# A nanobody on the dipeptidase PepE

The target was the dipeptidase PepE from Enterobacteriaceae, an enzyme that cleaves dipeptides beginning with aspartate; the sequence used may be only one domain of it.

Target sequence: MELLLLSNSTLPGKAWLEHALPLIANQLNGRRSAVFIPFAGVTQTWDEYTDKTAEVLAPLGINVTGIHRVADPLAAIEKAEIIIVGGGNTFQLLKESRERGLLAPMADRVKRGALYIGWSARSERAHV

The binder was a nanobody, numbered here sequentially along its chain rather than by an antibody scheme.

Starting nanobody: QVQLQESGGGLVQAGGSLRLSCAASGIIVSSVIAAWYRQTPGKQRERIAIIFPEGEKFYVDSVKGRFTISRDDAKNTMYLQMNSLIPEDTAVYYCNLARLTGDGVNTFWGRGTQVTVSS

Co-folded model of the target and the binder:
Amino acid sequence: MELLLLSNSTLPGKAWLEHALPLIANQLNGRRSAVFIPFAGVTQTWDEYTDKTAEVLAPLGINVTGIHRVADPLAAIEKAEIIIVGGGNTFQLLKESRERGLLAPMADRVKRGALYIGWSARSERAHV
Amino acid sequence: QVQLQESGGGLVQAGGSLRLSCAASGIIVSSVIAAWYRQTPGKQRERIAIIFPEGEKFYVDSVKGRFTISRDDAKNTMYLQMNSLIPEDTAVYYCNLARLTGDGVNTFWGRGTQVTVSS
Repeated sequence: MELLLLSNSTLPGKAWLEHALPLIANQLNGRRSAVFIPFAGVTQTWDEYTDKTAEVLAPLGINVTGIHRVADPLAAIEKAEIIIVGGGNTFQLLKESRERGLLAPMADRVKRGALYIGWSARSERAHV
Repeated sequence: QVQLQESGGGLVQAGGSLRLSCAASGIIVSSVIAAWYRQTPGKQRERIAIIFPEGEKFYVDSVKGRFTISRDDAKNTMYLQMNSLIPEDTAVYYCNLARLTGDGVNTFWGRGTQVTVSS
């Protein structure tokens, strides 16, 4: 099980998540395909949150797909090398994920070698 | 205007070495995220080596210990030293520079250089 939990604030003068990019790169180990769980997002649409995440991770060679955009979310989780959970409203995150049946599939995929990346709401709001 | 020019590719026998160069103009290589990718027909591009402005370097397992990414600030050039080449290293190799901005990322690609490793 490989986990990367980001609780760091963004440093002054750096872009959102820029500080985290070397940490993520260190754990990628050739993984390229990611699914993004945007449901905690409340200050932006889930599409905007997904697109911002995809853009900031693109320099690492990661392809990011928002779970809300796919026809078969369970298949997408099963194929994913990386599972990324964006921070924000934790109650909304859990509610949406449970209603869509994603919690057990994500946990099982991480147990089988997917890299889990998650950050807190503070990290999401730290950049200016 | 940013321009990237790869050179140093070619045909080499297995066990041999090559050094790829990516000369940049219009952007300072040491101030951005720099990486080497490779692509074989029918597959997605794979990032095999990356160097951050602060100097941290990371590699995929298939090239660790054989390939070294580096840069020369005076020449504004990034390099990939490839040693102990095997036929599976045959691919088009691309240099990539990425500059993070406050609102997004500016990404620049070279045209690619072919590396062919014969057995």

The poses, contacts and changes in binding below all came from a structure prediction model, not from measurement, and may not reflect real binding.

In the starting pose, the nanobody sat across two target helices and the loops beside them. From CDR2, binder F52 packed against target L21, P22, A25 and L60, while F58 covered P22, A25 and N26. Binder E54 formed a salt bridge with target K14. From CDR3, L100 lay against A15, E18 and L21, A98 met P59, and V105 packed on E55 and hydrogen-bonded to it through its own backbone. CDR1 contributed I33, also on P59. Two framework side chains, Y37 and R47, hydrogen-bonded to the target backbone at G61 and L60.

## I33V + E54R

This candidate shortened I33 in CDR1, which packed on target P59, and reversed the charge of E54 in CDR2, which held the salt bridge with K14. Following I33V and E54R, the binder was predicted to bind the target more weakly, so the starting design remained the running best. Neither new side chain kept a steady target contact. Placing arginine near the like-charged K14 was probably unfavorable, but the pair does not show how much each mutation cost.

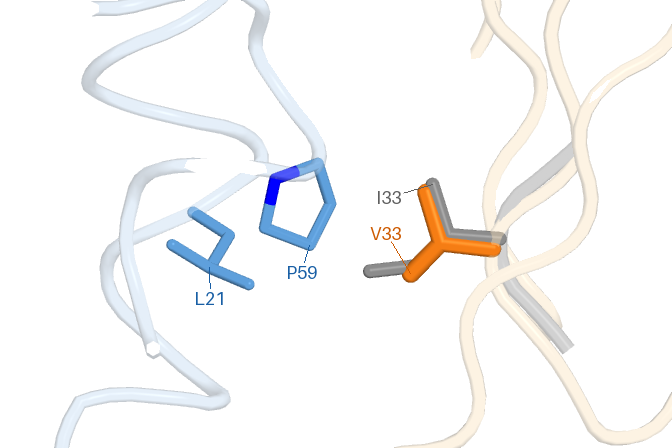
I33V in close-up, with the old side chain in gray, the new one in orange and target residues L21 and P59 in blue. Each close-up shows one of several predicted models, with close polar atoms joined by dashes; only those that persist from model to model count as bonds in the text.

## I33L

Here I33 changed alone, again starting from its packing on target P59. The model suggested that I33L left affinity for the target far lower than before, and the mutation was not kept. L33 made only slight contact with L21 and P59. Leucine is as large and as greasy as isoleucine but branches at a different point, so the likely problem was shape rather than polarity.

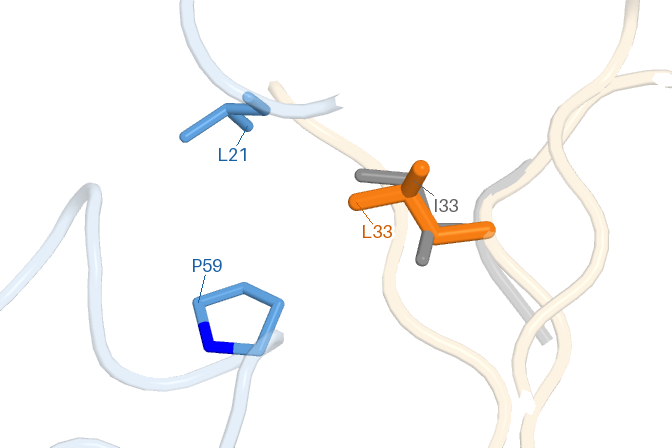
I33L in close-up beside target residues L21 and P59.

## A98P + L100I

Both mutations fell in CDR3, where A98 packed on target P59 and L100 on A15, E18 and L21. The predicted outcome of A98P and L100I for engagement of the target was a large loss, and the running best was unchanged. The model no longer placed the binder dependably, so no new contacts can be read. Proline restricts the backbone and may have disturbed the loop, though L100I could equally have contributed.

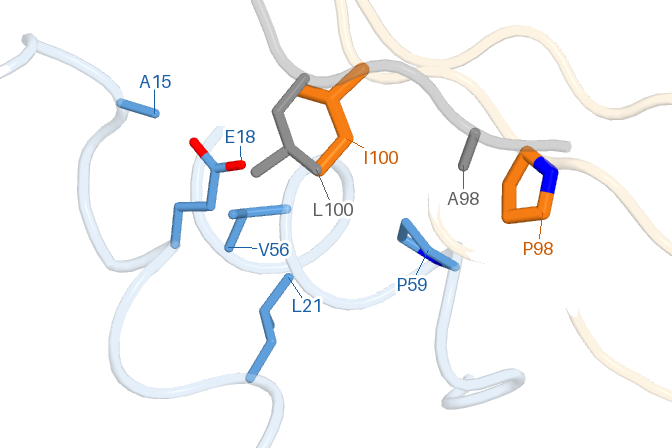
L100I and A98P in close-up, with target residues A15, E18, L21, V56 and P59.

## L100W

L100 was then changed alone, from leucine to the much larger, aromatic tryptophan. It began with the same packing on target A15, E18 and L21. L100W left what was predicted to be a weaker binder, and leucine stayed. W100 still packed on all three residues, so the contacts do not explain the loss. Its extra bulk may have fitted less comfortably.

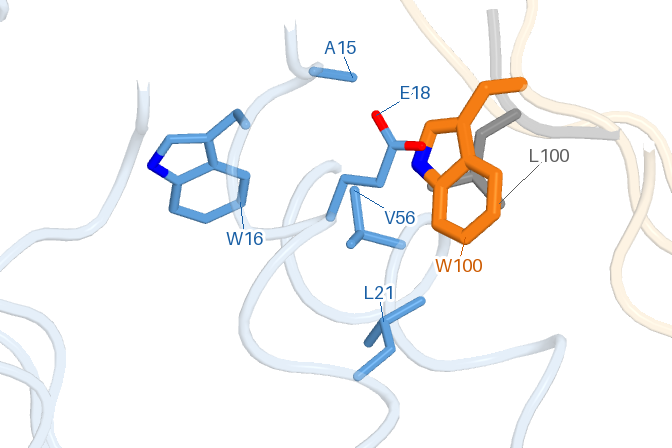
L100W in close-up, with target residues A15, W16, E18, L21 and V56.

## L100M + V105I

This candidate paired L100M with V105I, further along CDR3. L100 touched target A15, E18 and L21; V105 packed on E55 and hydrogen-bonded to it through its backbone. Let's talk about L100M and V105I together: they were predicted to hurt binding to the target badly, and neither was carried forward. The pose became unreliable, leaving no contacts to compare. Methionine is more flexible than leucine, which may have mattered, but the pair cannot separate the two effects.

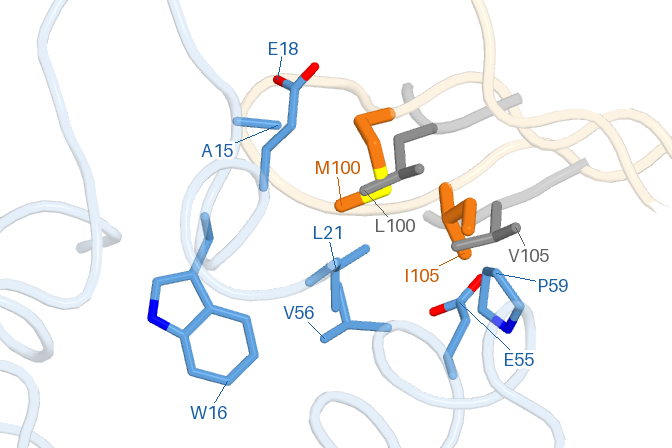
L100M and V105I in close-up, with target residues A15, W16, E18, L21, E55, V56 and P59.

## I50S

I50, in CDR2, made only light contact with target P59 and L60. Following I50S, the binder was predicted to bind the target far more weakly, and isoleucine was retained. The model could not settle the new complex with confidence. Serine is smaller and polar, so it probably suited this greasy spot poorly; the light contacts alone would not have suggested so large an effect.

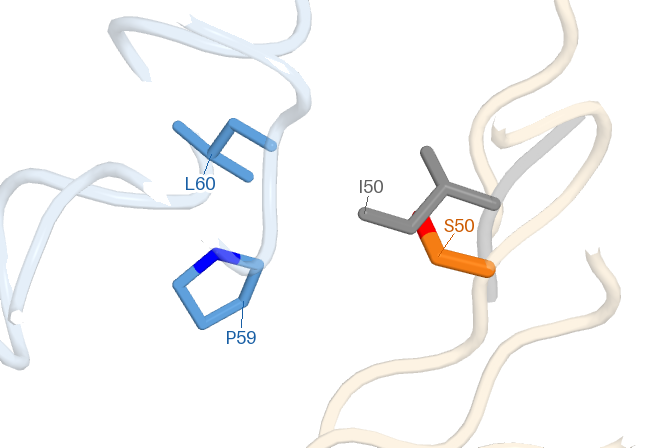
I50S in close-up, with target residues P59 and L60.

## T101R + G102D

These neighboring CDR3 mutations began from little: T101 brushed target A15, and G102 had no steady target contact. The model suggested that T101R and G102D left affinity for the target higher than before, and both mutations entered the running best. R101 and D102 each touched A15 only lightly. Those contacts are too slight to explain the gain, and the pair does not show which residue mattered.

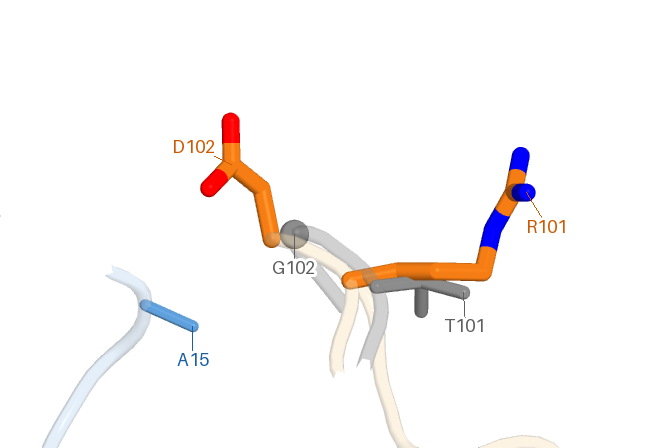
T101R and G102D in close-up beside target residue A15.

## F58L

F58, in CDR2, packed on target P22, A25 and N26. The predicted outcome of F58L for engagement of the target was a large loss, so phenylalanine stayed. L58 kept its packing on A25 and N26 but lost P22. Leucine is smaller and lacks the aromatic ring, which probably left this patch less well covered.

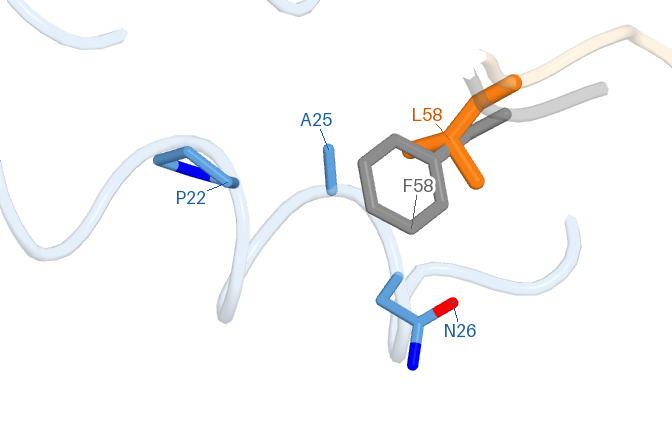
F58L in close-up, with target residues P22, A25 and N26.

## V105L + N106L

V105 packed on target E55 and hydrogen-bonded to it through its backbone, while neighboring N106 had no steady target contact. V105L and N106L left what was predicted to be a stronger binder, and both joined the running best. L105 packed on E55 and P59, though its backbone hydrogen bond was no longer seen. L106 still had no steady contact. Elsewhere, binder D61 gained a hydrogen bond to N29, and L100 exchanged L21 for V56. The longer side chain at 105 may have helped by reaching P59, but N106L was not tested separately.

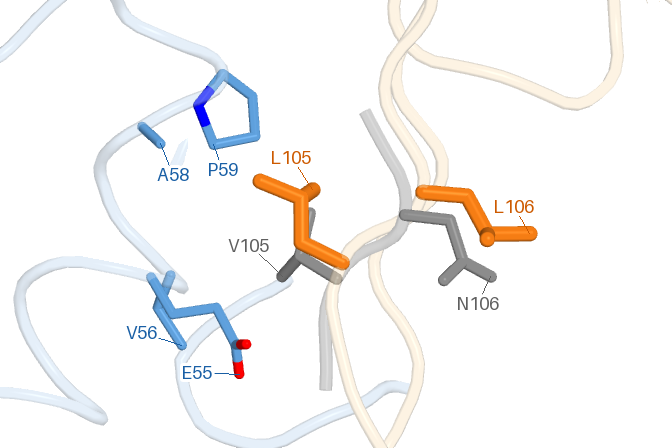
V105L and N106L in close-up, with target residues E55, V56, A58 and P59.

## F52G + G104L

In the running best, F52 in CDR2 packed on target L21, P22 and A25, while G104 in CDR3 lightly touched E55. Let's talk about F52G with G104L: the pair was predicted to hurt binding to the target severely, and the running best stood. No trustworthy pose emerged. Glycine has no side chain with which to replace the phenylalanine's packing, a likely part of the loss, although G104L may also have contributed.

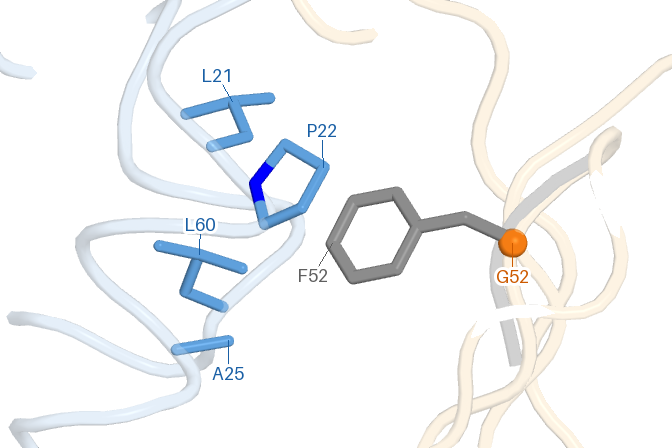
F52G laid onto the earlier design's pose, with target residues L21, P22, A25 and L60.

## P53T + L105T

P53, in CDR2, had no steady target contact; L105 packed on target E55 and P59. Following P53T and L105T, the binder was predicted to bind the target more weakly, and neither mutation was kept. T53 lightly touched K14. T105 packed on E55 and formed hydrogen bonds with it, one through its own backbone and one from its side chain to the target backbone. F52 gained L60, and L100 gained L21 and P59, but D61 lost its hydrogen bond to N29. With more contacts gained than lost, the contact picture does not account for the result.

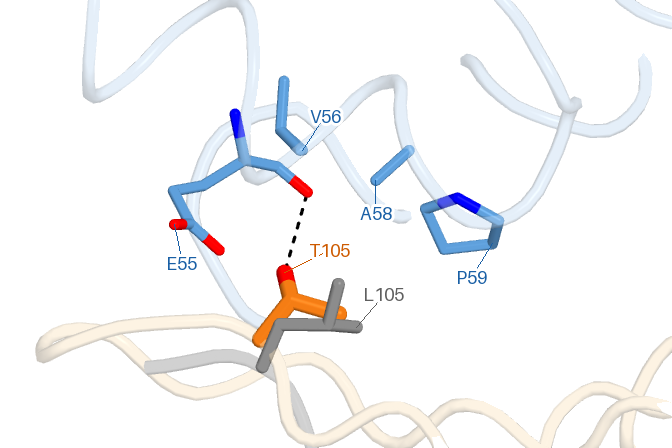
L105T in close-up, with target residues E55, V56, A58 and P59.

## I50M + F52M

This candidate placed methionine at two CDR2 positions. I50 lightly touched target A25, P59 and L60, and F52 packed on L21, P22 and A25. The model suggested that I50M and F52M left affinity for the target far lower than before, so both original residues remained. The predicted placement was not dependable. Replacing the aromatic ring at 52 with a flexible chain may have weakened the packing, but the two mutations cannot be judged apart.

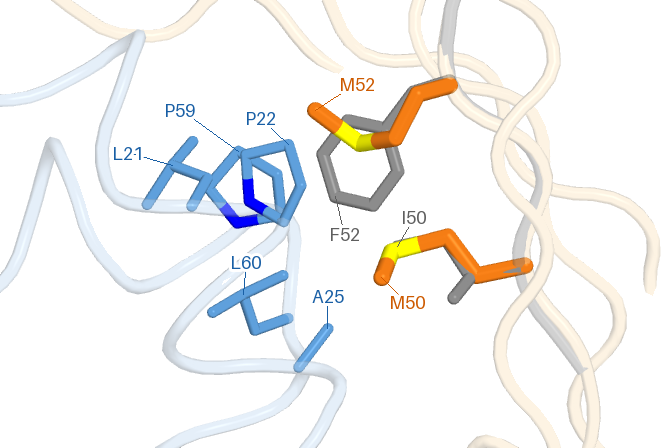
F52M and I50M laid onto the earlier design's pose, with target residues L21, P22, A25, P59 and L60.

## D102A

D102, carried in the running best, lightly touched target A15 and W16. The predicted outcome of D102A for engagement of the target was essentially no change, and aspartate was kept. A102 still brushed A15 but no longer W16. The negative charge at 102 therefore appeared to contribute little in this context.

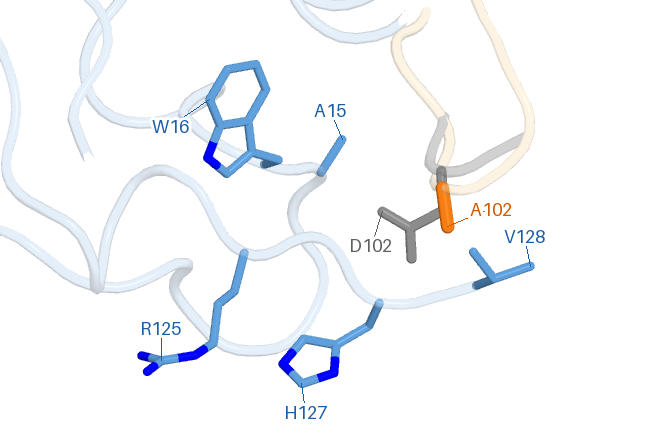
D102A in close-up, with target residues A15, W16, R125, H127 and V128.

## E56Q + L105T

E56, in CDR2, made slight contact with target P22, while L105 packed on E55 and P59. E56Q and L105T left what was predicted to be an equally good binder, with no clear gain to justify replacing the running best. Q56 packed on P22. T105 packed on E55 and hydrogen-bonded to its backbone, but lost P59. L100 gained L21 and P59, while the D61 hydrogen bond to N29 disappeared. These gains and losses may have balanced, so threonine at 105 was not necessarily harmful.

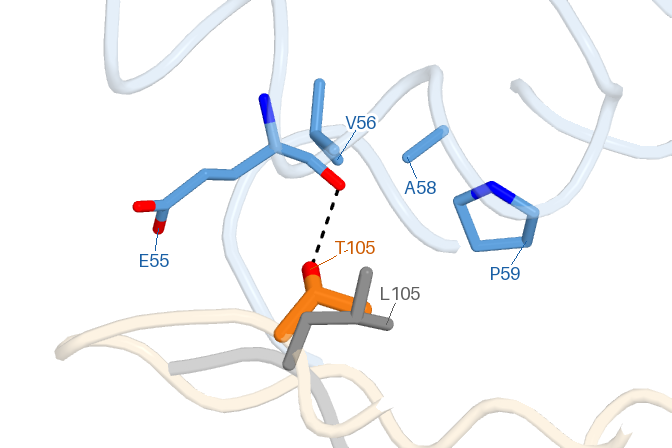
L105T in close-up, with target residues E55, V56, A58 and P59.

## F58M

F58 still packed on target P22, A25 and N26 when it was changed alone to methionine. Let's talk about F58M: it was predicted to hurt binding to the target greatly, and phenylalanine held its place. The model gave no reliable pose for M58. Methionine is greasy but not aromatic, so hydrophobic character alone was probably not enough here.

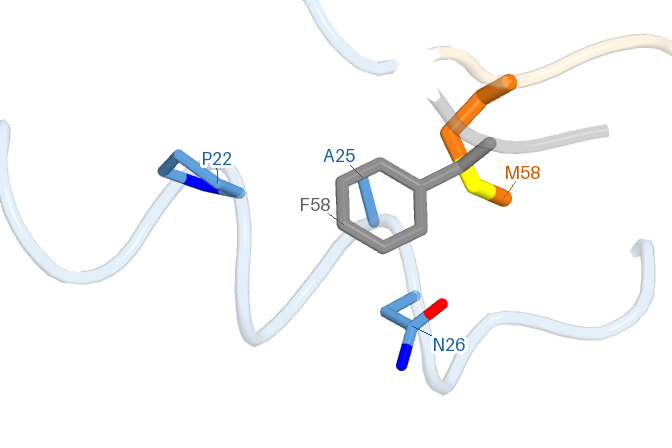
F58M in close-up, with target residues P22, A25 and N26.

## F52M + D102E

F52 packed on target L21, P22 and A25, and D102 made light contact with A15 and W16. Following F52M and D102E, the binder was predicted to bind the target far more weakly, and the running best was left alone. The interface could not be placed reliably. Loss of the aromatic ring at 52 is the likelier cause, since D102E preserved the charge, but the pairing leaves some doubt.

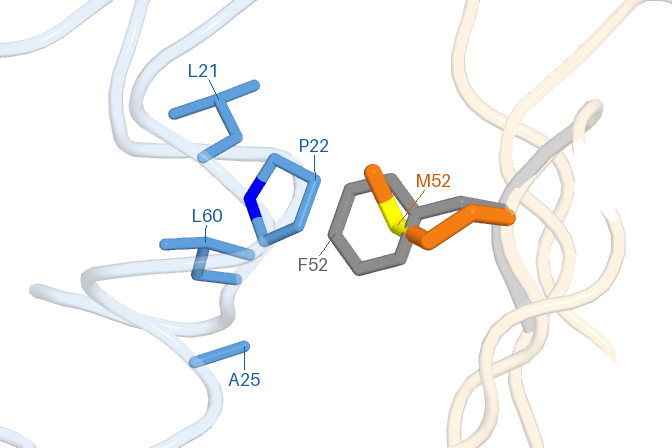
F52M laid onto the earlier design's pose, with target residues L21, P22, A25 and L60.

## T107N

T107, near the end of CDR3, had no steady target contact. The model suggested that T107N left affinity for the target higher than before, and asparagine entered the running best. N107 also had no steady target contact. L100 gained packing on P59 and lost it on A15, so any benefit was presumably indirect; the contacts do not reveal how it arose.

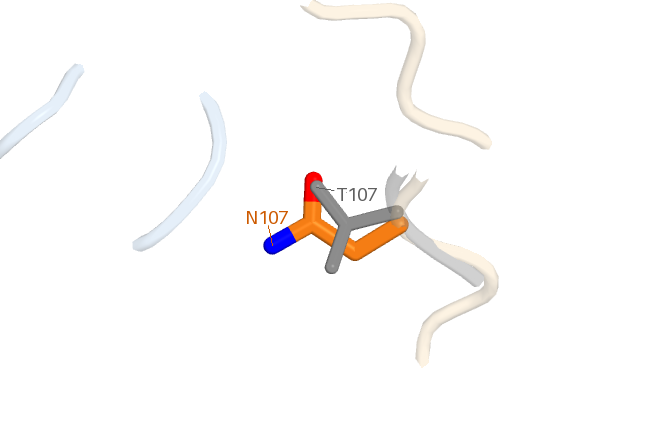
T107N in close-up, with no target residue near enough to be drawn.

## F52S

F52 was now changed alone, from the same packing on target L21, P22 and A25. The predicted outcome of F52S for engagement of the target was a large loss, and phenylalanine stayed. No dependable pose remained. A small, polar serine could not replace the broad aromatic surface, which probably explains much of the damage.

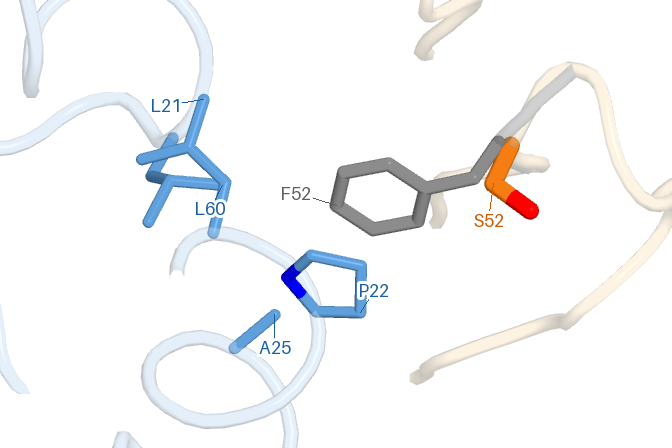
F52S laid onto the earlier design's pose, with target residues L21, P22, A25 and L60.

## The best design and what this target wants

The overall best carried T101R, G102D, V105L, N106L and T107N, and was predicted to bind far more strongly than the starting nanobody.

Final nanobody: QVQLQESGGGLVQAGGSLRLSCAASGIIVSSVIAAWYRQTPGKQRERIAIIFPEGEKFYVDSVKGRFTISRDDAKNTMYLQMNSLIPEDTAVYYCNLARLRDDGLLNFWGRGTQVTVSS

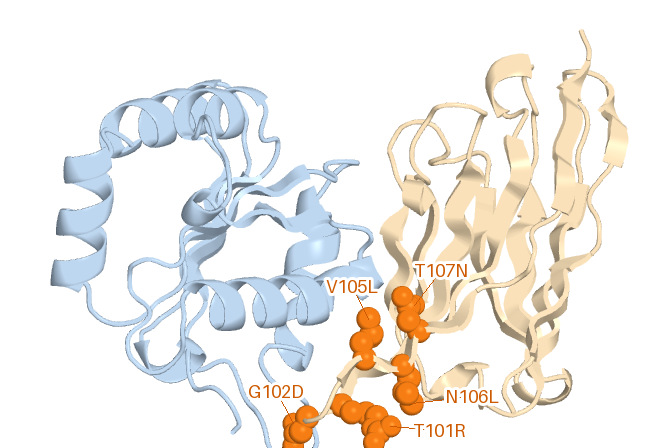
The whole final complex, with the target in pale blue, the binder in pale orange and the changed side chains as orange spheres.

For the target's greasy helical surface, the predictions favor phenylalanine at binder positions 52 and 58. F52 covers L21, P22 and A25; F58 covers P22, A25 and N26. Serine at 52, and leucine or methionine at 58, each caused a large predicted loss alone. Glycine and methionine at 52 also appeared in poor candidates, but always with another mutation.

The predictions also favor isoleucine at 33, against P59, where leucine alone did badly. Isoleucine at 50 deserves the same care despite its light contacts: serine alone was costly, while methionine was tried only in a pair. At 100, leucine remains the favored residue. Tryptophan was worse alone, and isoleucine and methionine accompanied large losses in pairs.

Position 105 looks more forgiving. Leucine packs on E55 and P59 and arrived with a predicted gain, shared with N106L. Threonine can hydrogen-bond to the E55 backbone, and its results depended on its partner mutation.

Around these positions, the predictions support keeping E54 opposite K14, with the caution that its charge reversal was tested only alongside I33V. Y37 and R47 are also worth preserving for their hydrogen bonds to the G61 and L60 backbone, though neither was varied. A98 fits against P59, and proline there is a risk that was never isolated.

The edge of CDR3 offers more freedom. Alanine served about as well as aspartate at 102, and asparagine at 107 helped without touching the target. What the predictions most advise against is trimming the CDR2 aromatics or assuming that one greasy side chain can stand in for another.